# Side-chain replacements in a minibinder against an L,D-transpeptidase domain

The target is the L,D-transpeptidase catalytic domain from Catalinimonas alkaloidigena.

Target sequence: MVLLWGWSACTSPTTEQTGRPSSTHPPAVHATVPPTLSRLCDSLHLTPEQLRIVVTKSQYTLTVWHDSLALRGYDVVFGANPVDDKLRQGDHCTPEGTFRVKSKYPHAKWSYFIWLDYPTDDSWRKHRRAKLEGRIPPEAEIGGEIGIHGVPKGYDHAIRYKQNWTQGCVSMTTADLEDLYAVVTEGMLLEIKH

Starting binder sequence: QEMSEEEYEEYLKEFLAELRKFFKKNGLSEEDFKKFVKSLTPEELKEMVSLFKLMKDPVMKSTDDEELQEKRMSNFFKNLIKQHLKLNQ

Backbone model:
């Protein structure tokens, strides 16, 4: 018999309690849900300026780092072509490279939008080289409005099914986006890589 | 639920037609297609049809070349089936 063991067990460290229990109450139970990013930052005395984001397209993950420490990971999906680097508007690729958060705001369709500074100088160099090499038409536009946003209401299963439904943005569940959004600030460093 | 019953049935018909084409294109039989569809609970089928609607949104598919659109449809079904089988393993 083969059982589905889609166990996404929360392996967060055991809650550290420095006080000694003085009652017969059972000990703290392991959380099956990871701690929020805000709570992690508070407990480690971190501010947003000490954080960076790494998105790994081949693994469908967005991870928040402080130095070499991975604080929290989230499941994410991408544009319809999740493999190739973005070279133009309409290629449905999610751009690779180093970006910074330009701003953030609530979004009527996707709960929130964290706007990135694509296109960068590096984006433009790739775009122009692609034109010279004949990989994209001479009239192609580079695009813009790349960011991190949620799913439409009731569509968290798009993330579970790894459906690359965007035109190039990074998409995550509403709850995960709320967690990330609370901590992200303008200027925060973000790398998107294969 | 955001889809009306009428809207759901419309997308369901299109979803099943495109899924059948995908099976045929990939060398799978009509029996393989029927077996897969029969394996879905009503809730799983509703989830898949809603994702199909999302993929078909004109804003999400507009101005694409034909090769990109064909690849989007193929990748949609590949991931849908792959993840469904993993979730039910």

All structures and effects described here are computed predictions, and real binding may differ.

## Helix 4 and the binder's N-terminus

In the first step, the H84T variant is predicted to bind the target about as well as its parent, the starting design. Binder His84, in helix 4, only grazes target Tyr161, and the smaller threonine does the same. Exchanging one polar side chain for another appears to cost nothing at so slight a contact, and the parent is retained.

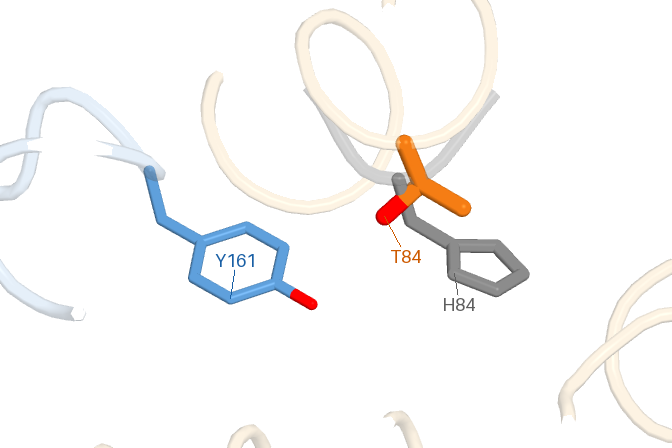
H84T beside target Tyr161, with the old side chain in gray, the new one in orange and the target residue in blue. Dashes in these pictures mark polar contacts in a single prediction; the text counts only contacts that most of the models share.

With E2F and N79Q in step 2, the binder is expected to bind more tightly. Binder Glu2 only brushes target Lys153 and Tyr155, whereas the new phenylalanine rests against that tyrosine. In helix 4, Gln79 keeps the asparagine's hydrogen bond to the backbone of target Lys162. Being one methylene longer, it also lies against that lysine and forms a hydrogen bond to target Tyr60. Elsewhere, binder Met60 gains a backbone hydrogen bond to target Gln167. Either replacement could account for the gain, and both pass into the new parent.

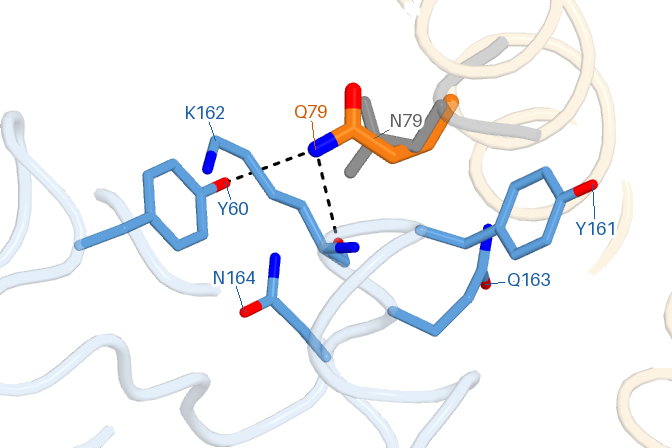
N79Q among target Tyr60, Tyr161, Lys162, Gln163 and Asn164.

In step 3, R72L and H84F together are expected to improve binding. Binder Leu72 touches target Ala80 and His92 as the arginine did, but without carrying a charge, and binder Phe84 makes fuller contact with target Tyr161 than the histidine did. The binder also repositions: its Met55 reaches target Ala80, while its Met60 loses contact with target Trp165 and Gln167. Better nonpolar packing is a plausible cause, although the two contributions cannot be separated. Both replacements are carried forward.

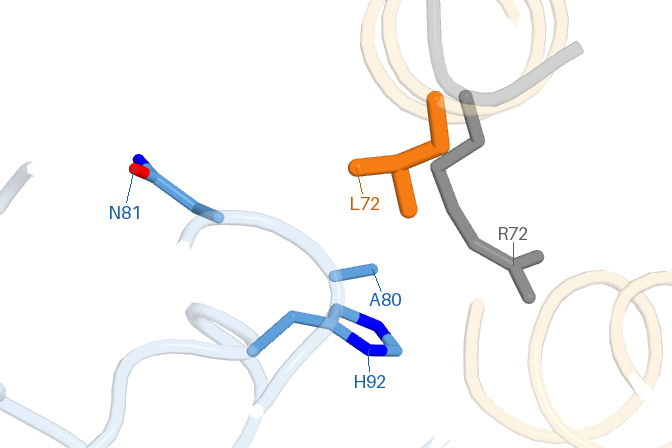
R72L near target Ala80, Asn81 and His92.

The Q79N variant of step 4, set against the parent, is modelled as an equivalent binder. The restored asparagine gives up the bond to target Tyr60 and the packing against target Lys162, but forms hydrogen bonds to the target backbone at both Tyr161 and Lys162. Either amide seems to serve in this background, so the bond to Tyr60 looks dispensable. The parent keeps Gln79.

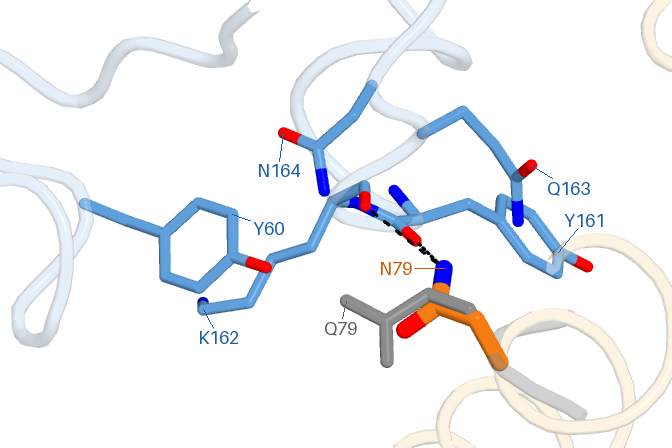
Q79N with target Tyr60 and the stretch from Tyr161 to Asn164.

## Helix 3 and the target surface from Pro152 to Gln167

With L54F and F76Q in step 5, the binder is expected to bind far less tightly. Binder Phe54 meets the same target residues as the leucine: Pro152, Tyr155 and Trp165. Binder Phe76 lies against target Gln163, whereas a glutamine there only skims target Ala80, Gln163 and Asn164. Binder Met55 leaves target Ala80 and binder Gln79 loses its bond to the target backbone, although binder Glu47 gains a hydrogen bond to target Tyr161. Removal of the ring at position 76 is a likely cause, but added bulk at position 54 may contribute. Neither replacement is kept.

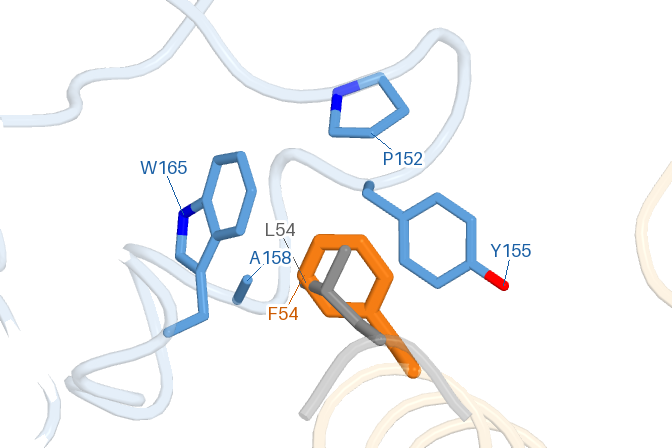
L54F among target Pro152, Tyr155, Ala158 and Trp165.

P58T, in step 6, is expected to improve binding. Binder Pro58 makes only glancing contact with target Trp165 and Gln167. Threonine sits against the tryptophan and forms a hydrogen bond to its backbone. As the binder resettles, its Val59 also meets target Trp165 and its Ser62 meets target Gln167, while its Met55 leaves target Ala80. Proline cannot donate a hydrogen bond and restricts helical geometry, so threonine may help both by adding a donor and by letting this part of helix 3 fit the target loop. This variant becomes the parent.

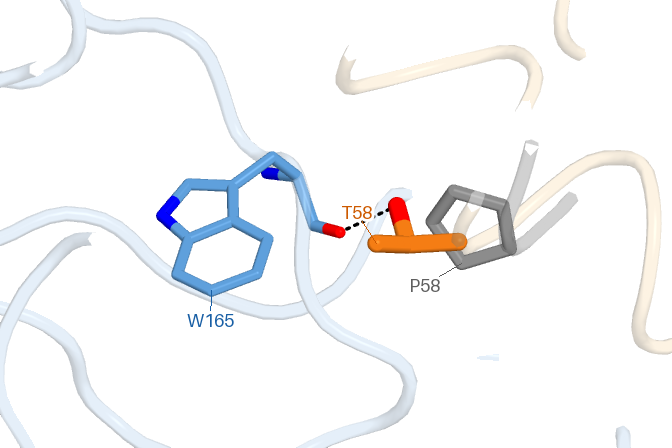
P58T beside target Trp165, with the old binder superimposed on the new pose.

In step 7, the variant with S39L and M48K is a weaker predicted binder than the parent. Binder position 39, in helix 2, has no consistent contact with the target as serine or leucine, and Lys48, like the methionine, only grazes target Tyr161. The binder moves, bringing its Leu72 onto target His92 but drawing its Leu80 away from target Tyr161 and its Leu87 away from target Arg160. These indirect losses may explain the decline, which cannot be assigned to one replacement. The parent stands.

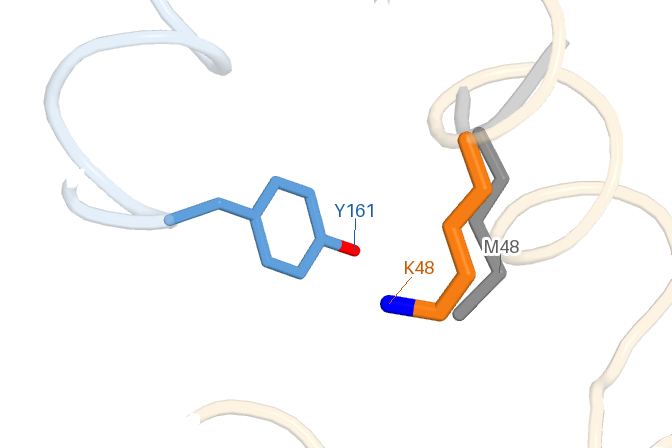
M48K next to target Tyr161.

With F23Y and M48R in step 8, the binder is expected to bind less tightly. Binder position 23, in helix 1, makes no lasting target contact in either form, while Arg48 lies more fully against target Tyr161 than the methionine did. In the altered arrangement, binder Met55 and Leu72 gain contacts with target Ala80 and His92, respectively. However, binder Thr58 and Val59 lose their packing against target Trp165, and the valine also leaves target Ala80. This step and the previous one both put a positive charge at position 48, which may be unfavorable, but neither tests it alone. Both replacements are dropped.

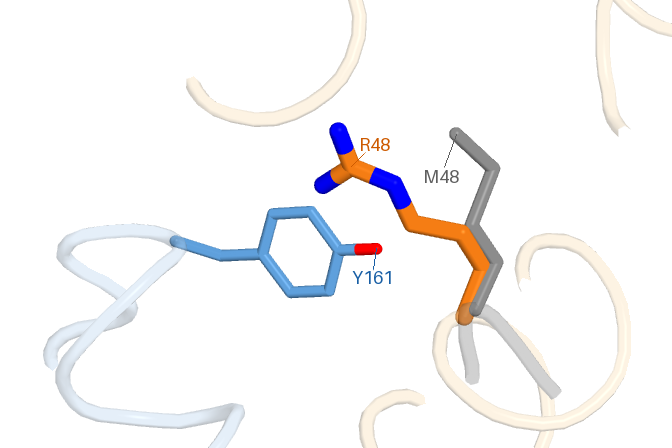
M48R next to target Tyr161.

## Helix 4, target His92 and the target's N-terminus

L85Y, in step 9, is expected to leave binding about as it is. Neither leucine nor tyrosine at this binder position engages the target consistently, which probably explains why the larger ring is tolerated despite some movement of the binder. The parent keeps Leu85.

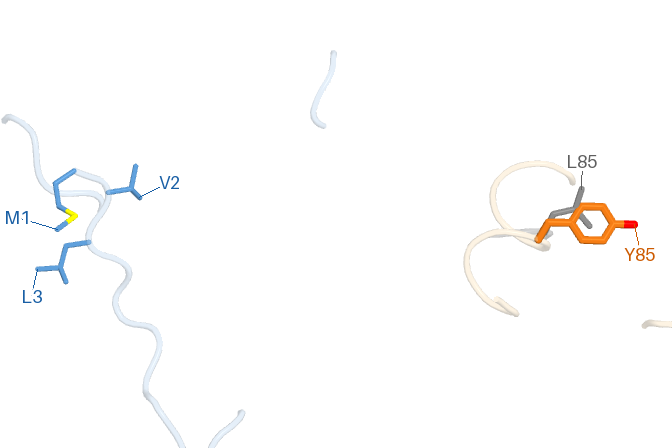
L85Y with target Met1, Val2 and Leu3.

The L68E variant of step 10 is computed to be roughly equivalent to the parent in binding. Both side chains sit at the fringe of target His92. Binder Thr58 and Ser62 gain hydrogen bonds to target Gln167, and the serine settles against target His92. Meanwhile, binder Leu54 loses target Pro152, and binder Val59 loses target Ala80 and Trp165. The gains and losses may offset each other, and the replacement is not adopted.

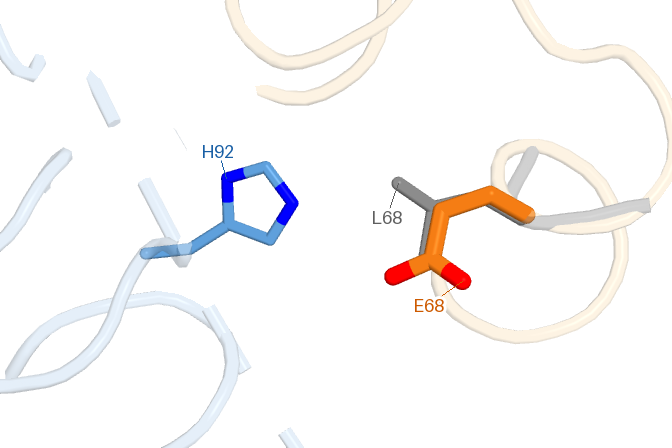
L68E near target His92, with the old binder overlaid on the new pose.

With K78N and K86E in step 11, the binder is expected to bind about as tightly as before. Binder Asn78 reaches target Met1, where the lysine had no regular partner, and binder Phe22 picks up target Leu3. Binder position 86 has no stable contact with either charge. The added contacts with the target's N-terminus bring no evident benefit, and the parent is unchanged.

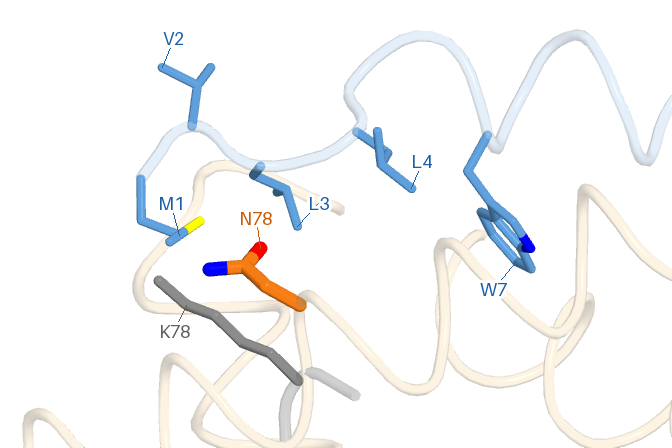
K78N with target Met1, Val2, Leu3, Leu4 and Trp7.

## Contacts around target Tyr155, Gln163 and Ala80

In step 12, F2Y and F76R are expected to weaken binding greatly. Binder Tyr2 loses the phenylalanine's contact with target Tyr155 and only brushes target Lys153. Binder Arg76 gives up the packing against target Gln163, instead lying along target Trp165 and bonding to the target backbone at Asn164, Trp165 and Thr166. In the rearranged complex, binder Leu80 meets target Gln163, but binder Thr58 loses its bond to target Trp165 and binder Val59 loses its packing. Binder Lys61 also approaches the like charge of target Lys109. The new hydrogen bonds apparently fail to compensate for this disruption, and neither replacement is kept.

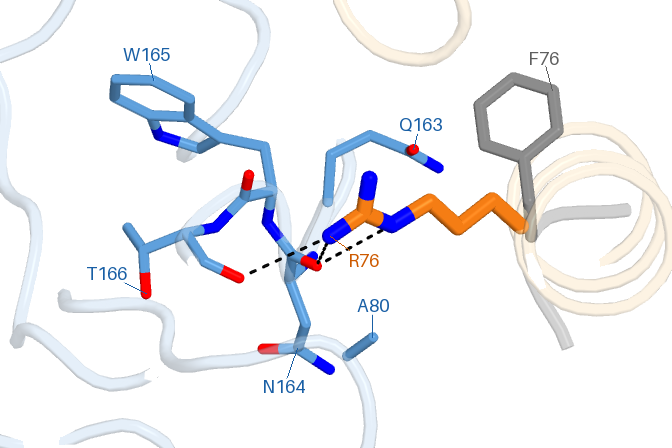
F76R among target Ala80, Gln163, Asn164, Trp165 and Thr166.

The K78V variant of step 13, compared with the parent, is predicted to be an equivalent binder. Neither side chain holds a persistent target contact. The binder moves and its Phe2 comes away from target Tyr155 without an apparent penalty, suggesting that this contact contributes little. The parent keeps Lys78.

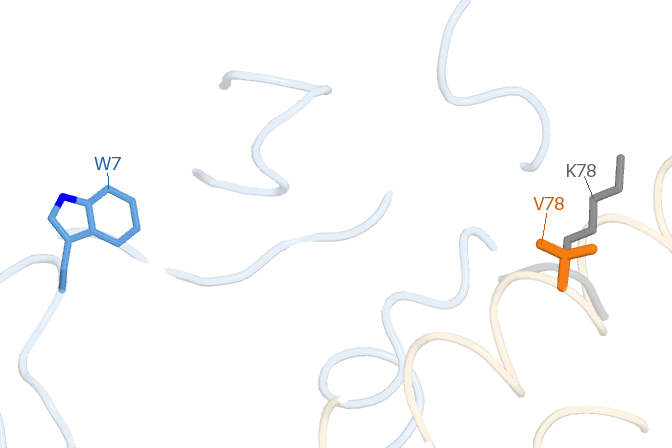
K78V with target Trp7.

With F2G and K82E in step 14, the binder is expected to bind about as tightly as the parent. Glycine removes the ring that rests on target Tyr155, and the charge reversal at binder position 82 involves no regular target contact. Unless the two effects cancel, binder Phe2 again appears dispensable in this background. Neither replacement is carried forward.

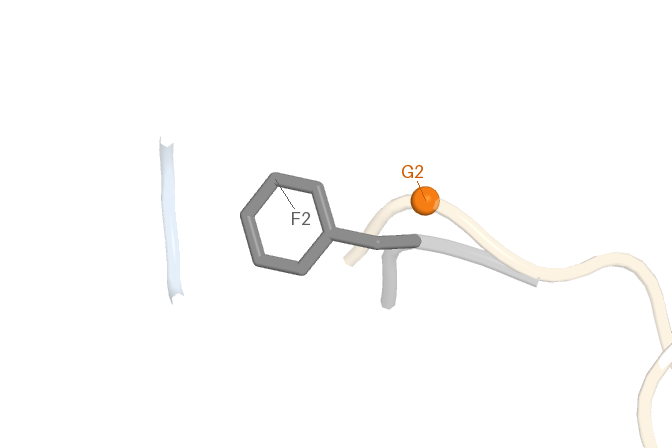
F2G, with the old binder superimposed on the new pose and no target residue near enough to be drawn.

L72I, in step 15, is expected to leave binding essentially unchanged. Although the binder's placement changes, isoleucine contacts target Ala80 just as leucine does. This small nonpolar patch seems indifferent to where the side chain branches, and the parent retains Leu72.

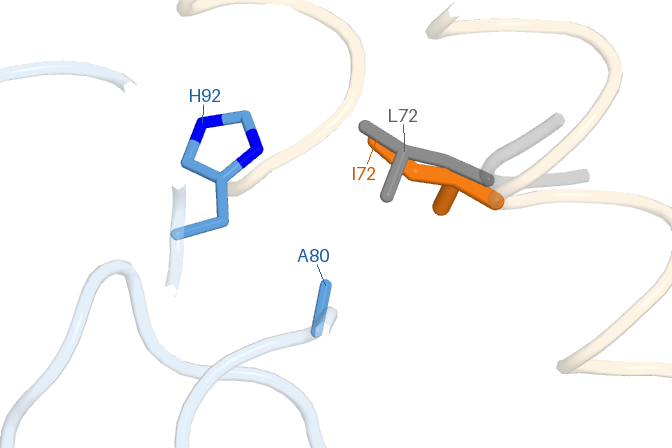
L72I beside target Ala80 and His92.

The F76L variant of step 16 is a far weaker predicted binder than the parent. Leucine contacts target Ala80 and Asn164 in place of Gln163. The binder also moves, so that its Val59 loses target Trp165 while its Leu72 gains target His92. This single replacement isolates position 76 and indicates that hydrophobicity alone is insufficient there. Glutamine, arginine and leucine all fail to reproduce the packing against target Gln163, so the broad, flat phenyl ring probably supplies a fit that they cannot. Binder Phe76 stays.

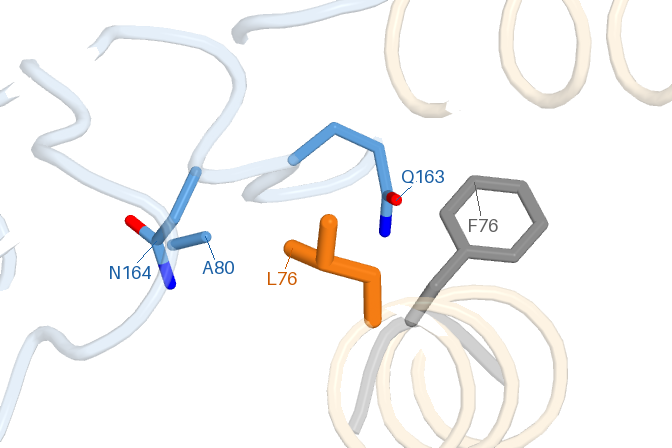
F76L with target Ala80, Gln163 and Asn164.

## Contacts around target Tyr161

With F84L in step 17, the binder is expected to bind about as tightly as before. In the current parent, Phe84 makes only light contact with target Tyr161, and leucine sits more fully against that ring as the binder adjusts. The closer contact brings no clear gain, but it suggests that this position does not require an aromatic side chain. The parent is retained.

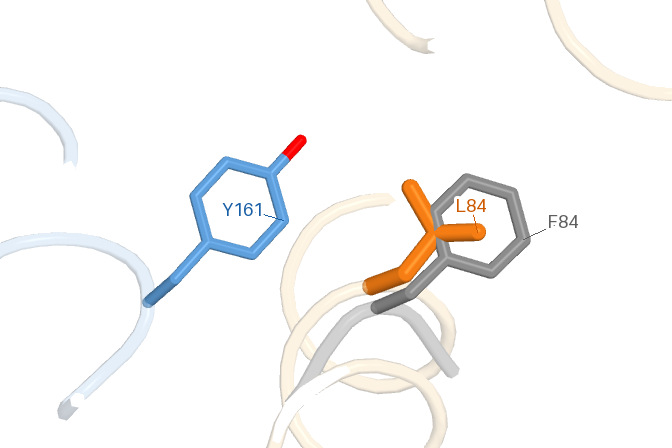
F84L beside target Tyr161.

In step 18, L51Q and Q79V are expected to weaken binding greatly. In the parent, Leu51 nestles among target His157, Ala158, Tyr161 and Gln163, while binder Gln79 bonds to target Tyr60 and the backbone of target Lys162. The variant cannot be placed reliably on the target, so its contacts are unknown. Glutamine would bring a polar amide into a closely packed site, and valine's side chain cannot form hydrogen bonds. Either change could be responsible, and both are discarded.

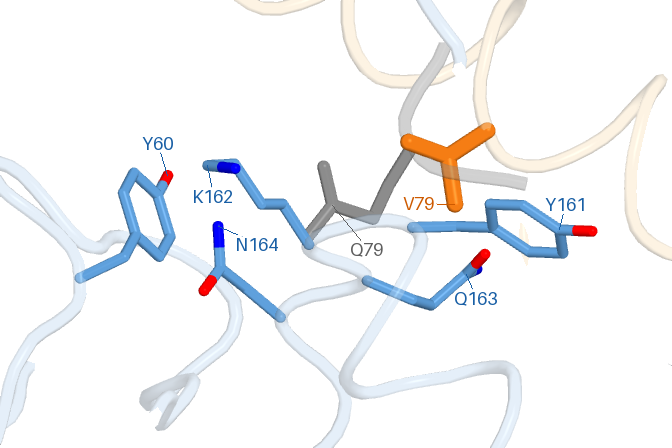
Q79V with target Tyr60, Tyr161, Lys162, Gln163 and Asn164.

## The interface as a whole

The best design is the parent established in step 6, which carries E2F, P58T, R72L, N79Q and H84F. It is predicted to bind far better than the starting design, and its interface is modelled with confidence.

Final binder sequence: QFMSEEEYEEYLKEFLAELRKFFKKNGLSEEDFKKFVKSLTPEELKEMVSLFKLMKDTVMKSTDDEELQEKLMSNFFKQLIKQFLKLNQ

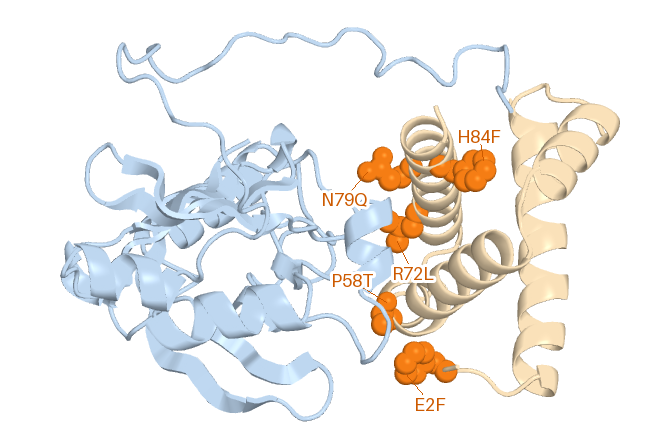
The whole final complex, with the target in pale blue, the binder in pale orange and side chains that differ from the start as orange spheres.

The predictions favor a binder whose helices 3 and 4 cover the target from Pro152 to Gln167. Single replacements give the clearest support to phenylalanine at binder position 76, against target Gln163, and to threonine over proline at position 58, bonded to the backbone of target Trp165. Leucines at binder positions 51 and 54 supply nonpolar packing, though they are changed only alongside other residues. Binder position 79 accepts glutamine or asparagine for bonding to the target backbone, position 72 accepts leucine or isoleucine, and position 84 accepts phenylalanine or leucine.

Several modelled contacts remain untested by replacement. Binder Glu47 forms a salt bridge with target Arg160, binder Ser50 bonds to target His157, and binder Leu80, Gln83 and Leu87 gather around target Tyr161. Binder positions 68, 78, 82, 85 and 86 tolerate the replacements tried, and position 2 can do without its ring.

The predictions disfavor removing the ring at binder position 76. On the less direct evidence of paired replacements, they also disfavor a positive charge at position 48, and a polar residue at 51 combined with loss of the amide at 79. Overall, they favor preserving the fit around target Tyr161, Gln163 and Trp165 over adding contacts at the edges.